Client: The target is an S1 motif domain-containing protein from Actinomycetes: MQQVGQIVRGRVTKLVPFGAFVRIEDRRDGFEGLVHNTELAAGQVDKPEDIVQVGDDLRVKIIDVDPKRRRITLSRKQAIAAG

The starting antibody Fv, numbered sequentially along each chain, is: VH: QVQLQQPGTELVKPGASVKLSCKASGYTFTRDGMHWVKQRPGQGLEWIGHIVEVFNTINYNEKFKRMATLTVDKSSSTAYMQLSSLTSEDSAVYYCARTTGFFFMELEYWGQGTSVTVSS VL: EIQMTQTTSSLSASLGDRVTISCRASQDIENFLNWYQQKPDGTVKLLIYYASNLESGVPSRFSGSGSGTDYSLTISNLEQEDIATYFCQQSYGSTSTFGGGTKLEIK

Backbone model:
């Protein structure tokens, strides 16, 4: 069960100009996880390739779950801040 | 039910500024991105920019960056766009629109638009 | 910035027709493509998101297709209420852009 505020592990599956798509570990329900550029790291992130690459394992915080769109919004920045 | 309320018309003089409002109801205002879209009479839609207040994120189309300023007032659930140094080219309908999921760009809900007329 | 082209600016069709509206992107946008309907009174609705997903409450006679740079909106069994202007929008870039629109009229 996924909850807003939970820190989970995931793997980067795809990079797009606005962020990184992440498959959350042990999740198979077809929801897409996104880490937006502003949530990849502290400071300015111009493109996701500067911070992560496809295949990377990340710790990420669940910020939002949208069942209608089958989407999860994630933050790497907030997972790092939590330690 | 999600609703976005905009005033119907604004009449402004060339060189002046106008501050357009978009009052949101029926959802948690701070969890979504608010977008602004311009449409000149008889023409298509132009994306101006969006604001995601909870993440302090504002992105502009470069064309509008020097004249548009996006803000929100959480206490009144109202988004604002200020347009400065107006010319006749700025006469248009201006829509606010909401996306689901903070940073996504699917504009699910639209206001009715504010018709801005710039004339001497 | 990513340019979106709808080469047909105006289209006439009869009730019951099947119509297809095309949209081309200046680069691969990986299905980050949305379709909107603007009624003559100015009301705008989202029809299709991510190239082919039907938005809730939109009639099933609307469908989206395409990939890469080439995308289409299809309206089957055209009805009077479908008189509108149709816009594509790319949601792939850090900033978004719309196509120029295709105005659909009943002849």
């Amino acid at each position: 069960m996924q909850q807003v505020g939970q820190i989970v592990r995931g793997r980067v599956t795809k990079l797009v100009p606005f962020g990184a798509f992440v498959r959350i570990e042990d999740r198979r329900d077809g929801f897409e996880g996104l880490v937006h550029n502003t949530e990849l790291a502290a400071g300015q992130v111009d493109k996701p390739e500067d911070i992560v690459q496809v295949g990377d394992d990340l710790r990420v915080k669940i910020i939002d779950v949208d069942p209608k769109r089958r989407r999860i919004t994630l933050s790497r920045k907030q997972a790092i801040a939590a330690g | 039910q999600v609703q976005l309320q905009q005033p119907g018309t604004e009449l402004v003089k060339p060189g002046a500024s106008v501050k357009l409002s978009c009052k949101a109801s029926g959802y948690t205002f701070t969890r979504d991105g608010m977008h602004w879209v311009k449409q000149r009479p008889g023409q298509g839609l132009e994306w101006i920019g969006h604001i995601v207040e909870v993440f302090n994120t504002i992105n502009y189309n470069e064309k509008f960056k020097r004249m548009a300023t996006l803000t929100v007032d959480k206490s009144s659930s109202t988004a604002y766009m200020q347009l400065s140094s107006l010319t006749s080219e700025d006469s248009a309908v201006y829509y606010c629109a909401r996306t689901t999921g903070f940073f996504f760009m699917e504009l699910e809900y639209w206001g009715q638009g504010t018709s801005v007329t710039v004339s001497s | 910035e990513i340019q979106m082209t709808q080469t047909t600016s105006s289209l006439s069709a009869s009730l019951g027709d099947r119509v297809t509206i095309s949209c081309r992107a200046s680069q691969d946008i990986e299905n980050f493509l949305n379709w909107y309907q603007q009624k003559p009174d100015g009301t705008v609705k989202l029809l299709i998101y991510y190239a082919s997903n039907l938005e809730s409450g939109v009639p099933s006679r609307f469908s989206g297709s395409g990939s890469g740079t080439d995308y289409s909106l299809t309206i089957s069994n055209l009805e009077q209420e479908d008189i509108a202007t149709y816009f594509c929008q790319q949601s792939y870039g850090s900033t978004s852009t719309f196509g120029g629109g295709t105005k659909l009229e009943i002849k």

Consultant: Every structure and outcome here is computed, with each design judged at its predicted interface rather than measured.

Client: What does G to T at heavy-chain position 101 do? This CDR-H3 glycine only grazes the target's D64 and T73.

Consultant: It comes out ahead in the prediction and becomes the template. The threonine hydrogen-bonds to the target's D66 and rests against D66 and R71. A small side chain with a hydroxyl probably fills unused space while giving the carboxylate a partner.

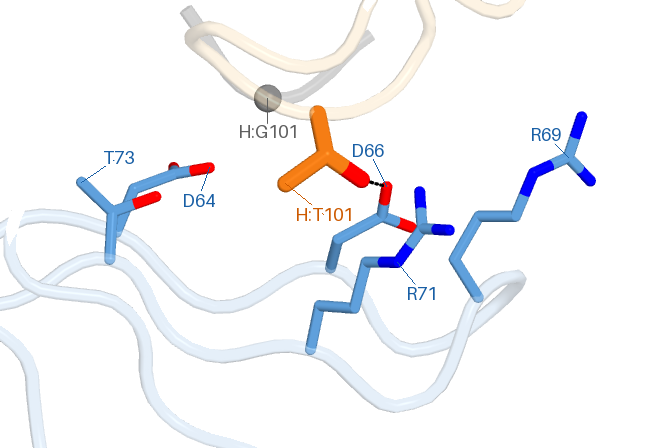
Heavy-chain G to T at position 101 near target D66 and R71, with the old residue in gray, the new in orange and target residues in blue. Each close-up shows one of several predicted models, with close polar atoms joined by dashes; the text goes by what most predictions agree on, which may be fewer bonds.

Client: How about F to P at heavy-chain position 55, in CDR-H2? The phenylalanine lies against target E39 and I63.

Consultant: Predicted affinity is about level, so the template stays. Proline keeps E39 but loses I63. Meanwhile, heavy-chain R31 hydrogen-bonds to the I63 backbone and heavy-chain F103 reaches E39, which may compensate.

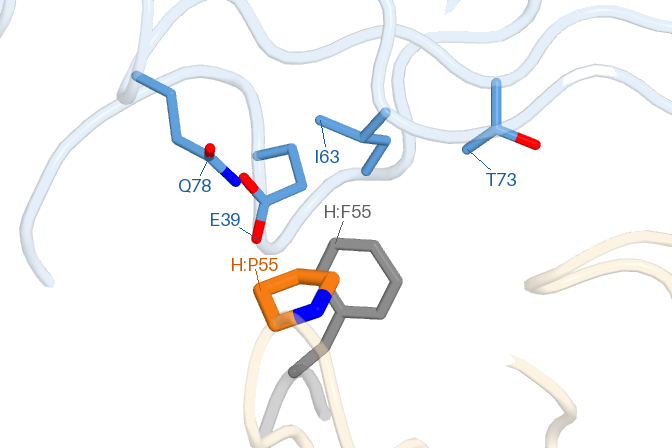
Heavy-chain F to P at position 55, with target E39 and I63.

Client: And T to V at heavy-chain position 101, where threonine hydrogen-bonds to target D66 and touches R71?

Consultant: That design underperforms in silico. Valine still touches D66, but the hydrogen bond and R71 contact go, although heavy-chain R31 gains a bond to the target's I63 backbone. Valine has nearly threonine's shape, so the hydroxyl seems to matter.

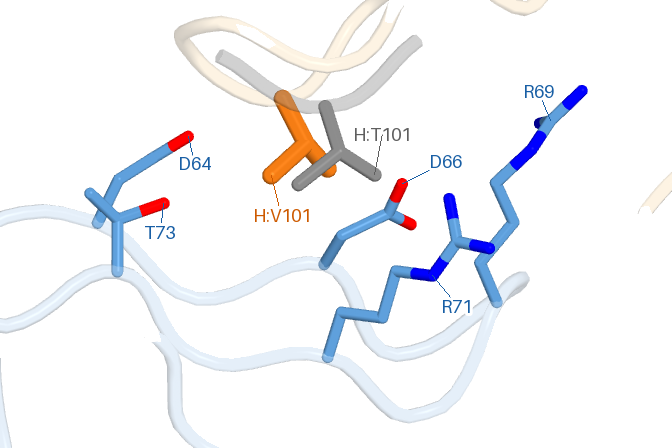
Heavy-chain T to V at position 101, with target D66 and R71.

Client: Suppose we pair F to M at heavy-chain position 102 with Y to D at light-chain position 92. The CDR-H3 phenylalanine sits on target D64 and T73, the CDR-L3 tyrosine on V16 and P17.

Consultant: The pair falls far behind in the prediction, and no reliable binding arrangement emerges, so new contacts cannot be described. Removing both aromatic rings and putting a charge beside nonpolar residues could be costly, but neither swap can be singled out.

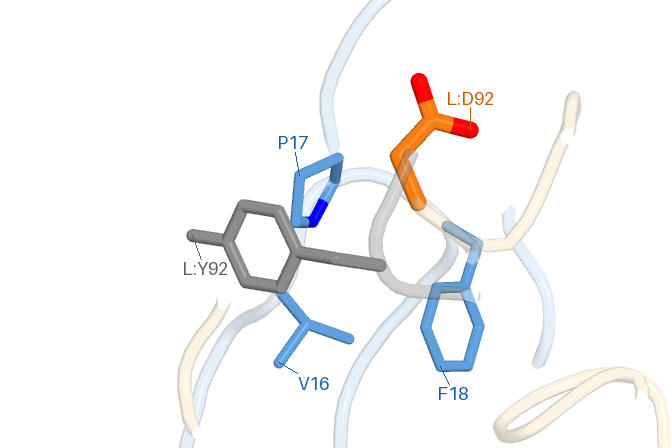
Light-chain Y to D at position 92, overlaid on the earlier design's pose, with target V16, P17 and F18.

Client: What about F to Y at light-chain position 32, with Y to V at light-chain position 49? F32, in CDR-L1, meets target V16, F18 and F21; Y49, in the framework, leans on R69.

Consultant: Predicted affinity decreases sharply. The new tyrosine sits elsewhere on the target, against R71 and hydrogen-bonded to the R70 backbone. The valine touches K68 and R69, and heavy-chain F55 loses target E39. Leaving the hydrophobic patch plausibly hurts, though this design cannot separate the swaps.

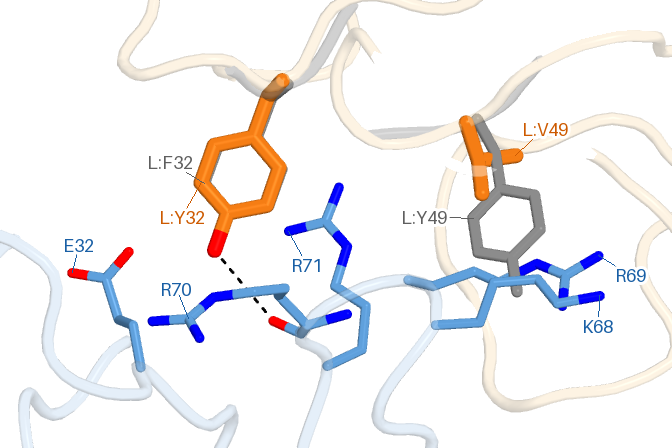
Light-chain F to Y at position 32 and Y to V at position 49, with the old binder overlaid on the new pose, near target K68, R69, R70 and R71.

Client: Take F to I at light-chain position 32, plus S to E at light-chain position 56. F32 covers that same patch, and S56, in CDR-L2, just brushes target K68.

Consultant: The design ties with the template in silico and is not kept. Isoleucine holds target V16 and F18 but misses F21, while glutamate forms a salt bridge with K68. A loss and a gain may cancel, or both may be minor.

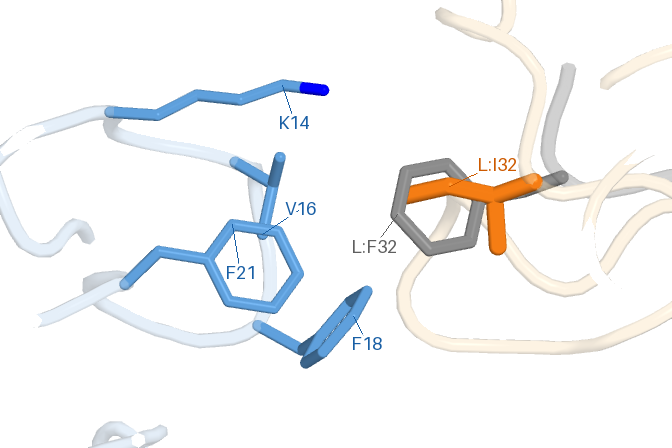
Light-chain F to I at position 32, with target V16, F18 and F21.

Client: What happens with E to Y at heavy-chain position 108? This CDR-H3 glutamate makes salt bridges with target K68 and R69.

Consultant: It underperforms badly in silico. Tyrosine lies against R69 and hydrogen-bonds to it, but the salt bridges vanish. Heavy-chain T101 and F104 also lose their packing on target R71 and F21, respectively, and light-chain Y49 loses R69. This basic loop apparently needs a negative charge here.

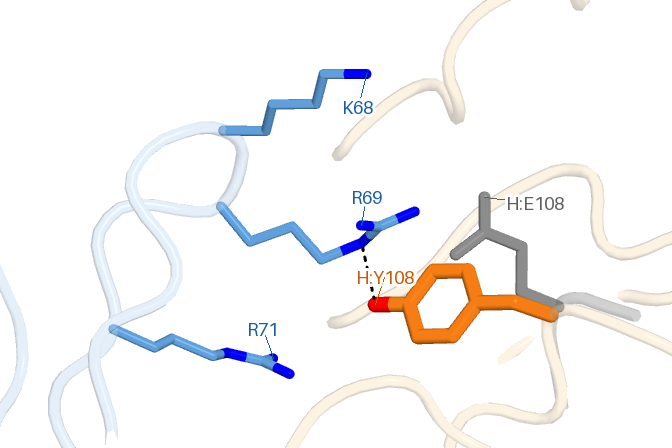
Heavy-chain E to Y at position 108, with target K68, R69 and R71.

Client: And Y to R at light-chain position 92, whose ring rests on target V16 and P17?

Consultant: The prediction puts it far behind. Arginine keeps P17 but lets go of V16. A flat ring likely covers this nonpolar surface better than a flexible, charged side chain, consistent with the result for the pair containing aspartate here.

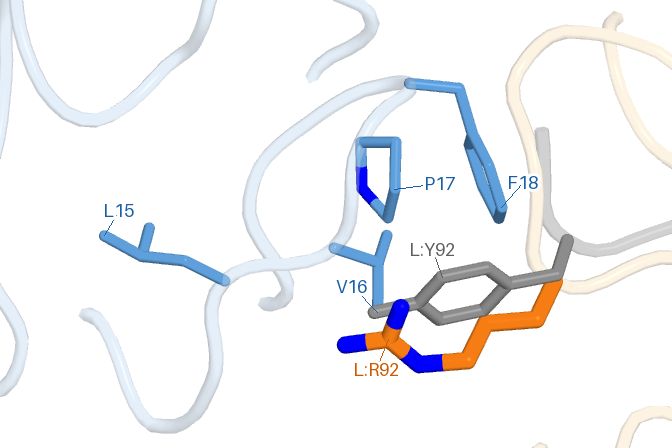
Light-chain Y to R at position 92, with target V16, P17 and F18.

Client: How does F to W at heavy-chain position 55 fare? The phenylalanine contacts target E39 and I63.

Consultant: Predicted affinity decreases. Tryptophan touches the same residues, so the contacts don't explain it. Since proline is tolerated, the site may accept a smaller side chain more readily than a larger one.

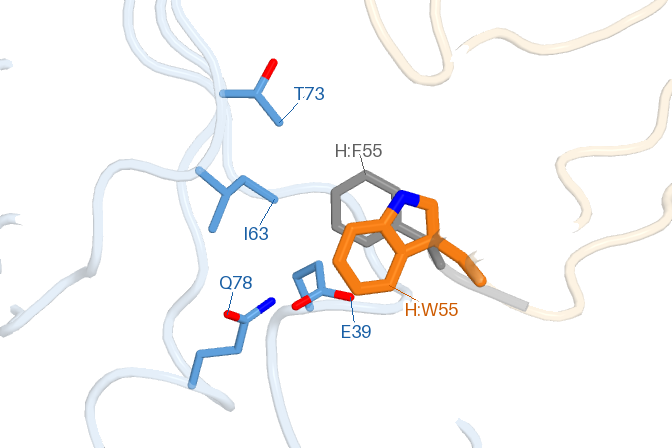
Heavy-chain F to W at position 55, with target E39 and I63.

Client: What of T to R at heavy-chain position 101, replacing the threonine that bonds to target D66 and touches R71?

Consultant: It comes out well behind in the prediction. Arginine makes a salt bridge with D66, but the R71 contact disappears and heavy-chain F104 loses target F21. A long, positive side chain probably fits poorly so close to the target's R69 and R71.

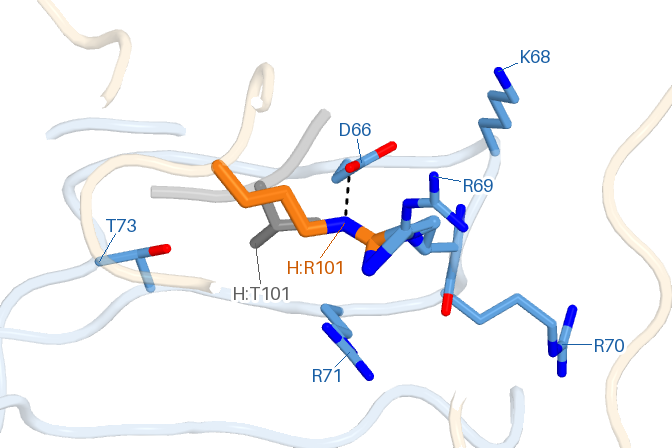
Heavy-chain T to R at position 101, with target D66, R69 and R71.

Client: Consider T to I at heavy-chain position 57. This CDR-H2 threonine hardly reaches target T38.

Consultant: Predicted affinity is essentially unchanged, and the template stands. Isoleucine settles against target H36 and T38, and heavy-chain F103 picks up L34. The contacts don't show why that brings no benefit.

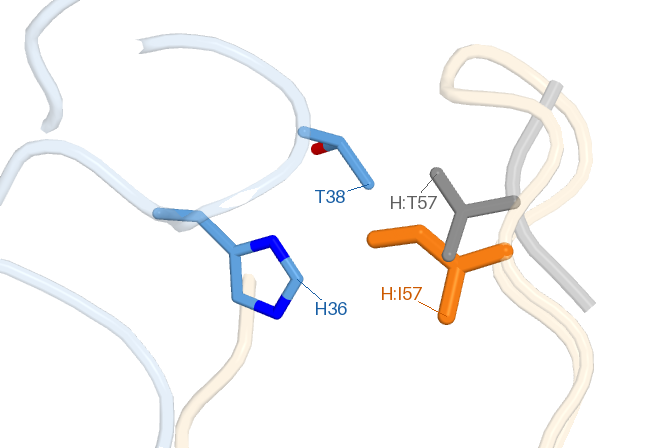
Heavy-chain T to I at position 57, with target H36 and T38.

Client: What about V to F at heavy-chain position 54, also in CDR-H2? The valine has no consistent contact with the target.

Consultant: This design outperforms the template in silico and replaces it, keeping heavy-chain T101. The ring reaches target I63, and neighbouring heavy-chain F55 gains T73. The longer side chain likely buries hydrophobic surface that valine cannot reach.

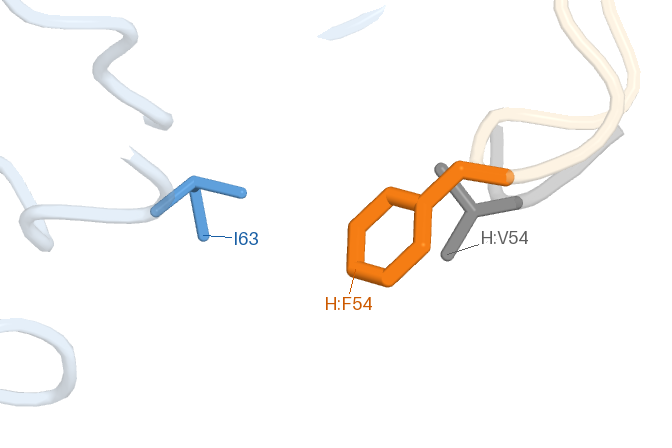
Heavy-chain V to F at position 54, with target I63.

Client: And Y to E at light-chain position 49, where tyrosine lies against target R69?

Consultant: Predicted affinity decreases steeply, despite a new salt bridge with R69. Heavy-chain F55 loses target T73, and heavy-chain F104 loses F21. R69 already pairs with heavy-chain E108 and light-chain E55, so a ring alongside it may be worth more than another acid.

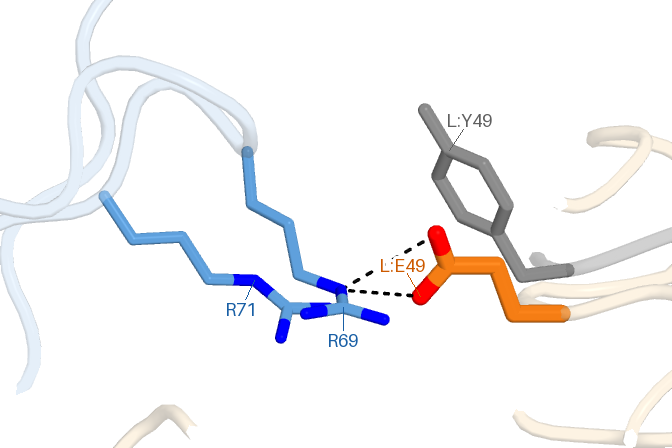
Light-chain Y to E at position 49, with target R69 and R71.

Client: What does Y to V at light-chain position 49 do alone, again replacing the ring on target R69?

Consultant: It lands far behind in the prediction. Valine scarcely reaches R69, and heavy-chain E106 loses its salt bridge to that arginine, although heavy-chain F104 gains target F18. Both replacements suggest that R69 benefits from a broad aromatic face. This swap could also account for much of the earlier loss alongside light-chain Y32.

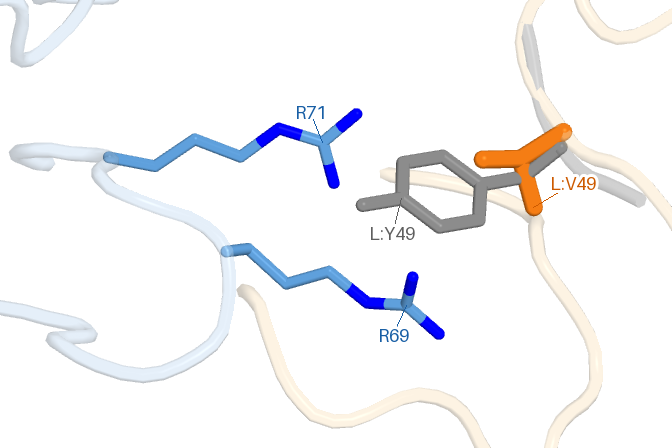
Light-chain Y to V at position 49, with target R69 and R71.

Client: How about T to Y at heavy-chain position 57, with S to T at light-chain position 94? The threonine skims target H36 and T38, and the CDR-L3 serine skims P17 and F18.

Consultant: Predicted affinity increases, and both swaps enter the template. Tyrosine packs against H36 and T38, and the new threonine against P17 and F18, though heavy-chain E106 gives up its salt bridge with target R69. Fuller packing probably helps, but neither swap earns the credit alone; isoleucine at heavy-chain 57 reaches the same residues without a gain.

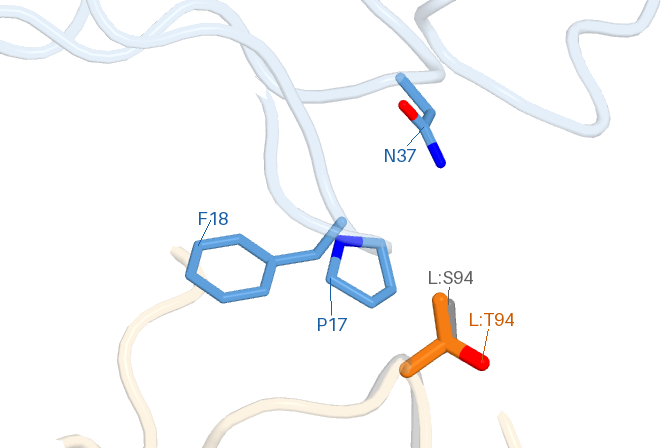
Light-chain S to T at position 94, with target P17 and F18.

Client: And E to Y at heavy-chain position 106? This CDR-H3 glutamate forms a salt bridge with target R71.

Consultant: It underperforms by a wide margin in silico. The binder shifts, and the tyrosine instead touches and hydrogen-bonds to target K14. Heavy-chain T100 and T101 lose their bonds to target D66, and T101 loses R71. The salt bridge probably helps hold the loop in place.

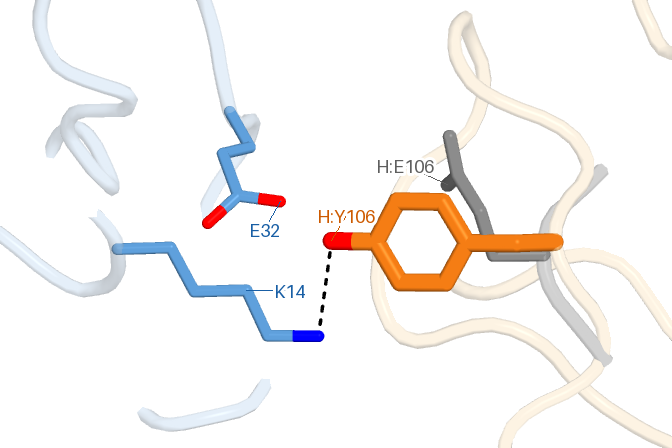
Heavy-chain E to Y at position 106, with the old binder overlaid on the new pose, near target K14 and E32.

Client: Which design is best overall?

Consultant: The template carrying heavy-chain F54, Y57 and T101 and light-chain T94. It comes out far ahead of the start in the prediction, with a confidently modelled interface.

Its sequence is: VH: QVQLQQPGTELVKPGASVKLSCKASGYTFTRDGMHWVKQRPGQGLEWIGHIVEFFNYINYNEKFKRMATLTVDKSSSTAYMQLSSLTSEDSAVYYCARTTTFFFMELEYWGQGTSVTVSS VL: EIQMTQTTSSLSASLGDRVTISCRASQDIENFLNWYQQKPDGTVKLLIYYASNLESGVPSRFSGSGSGTDYSLTISNLEQEDIATYFCQQSYGTTSTFGGGTKLEIK

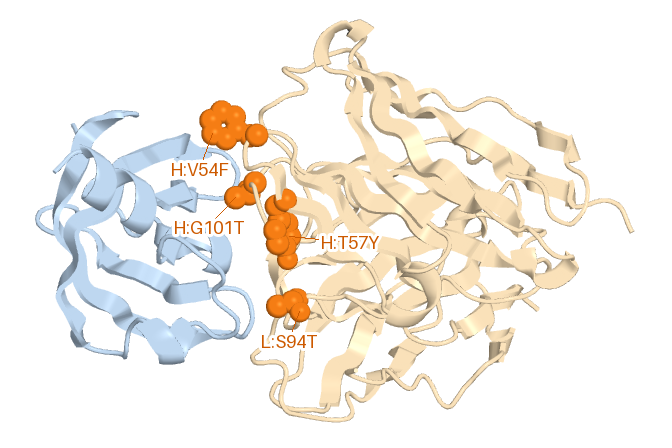
The whole final complex, with the target pale blue, the binder pale orange and side chains that differ from the start as orange spheres.

Client: What does this target want from a binder?

Consultant: The predictions favor acids at heavy-chain 106 and 108, facing the target's R71, K68 and R69, with a ring at light-chain 49 alongside R69. Target D66 suits a small hydrogen-bond donor, threonine, at heavy-chain 101.

On the nonpolar surfaces, they favor phenylalanine at heavy-chain 54 against target I63, tyrosine at light-chain 92 over V16 and P17, and probably a hydrophobic residue at light-chain 32. Heavy-chain Y57 and light-chain T94 are supported only as a pair. Heavy-chain F102, F103 and F104 also pack in the modelled interface, though none is tested alone.

They disfavor tyrosine in place of either CDR-H3 acid, valine or glutamate at light-chain 49, charge at light-chain 92, tryptophan at heavy-chain 55, and valine or arginine at heavy-chain 101. A new salt bridge is no guarantee of higher predicted affinity when it costs existing packing.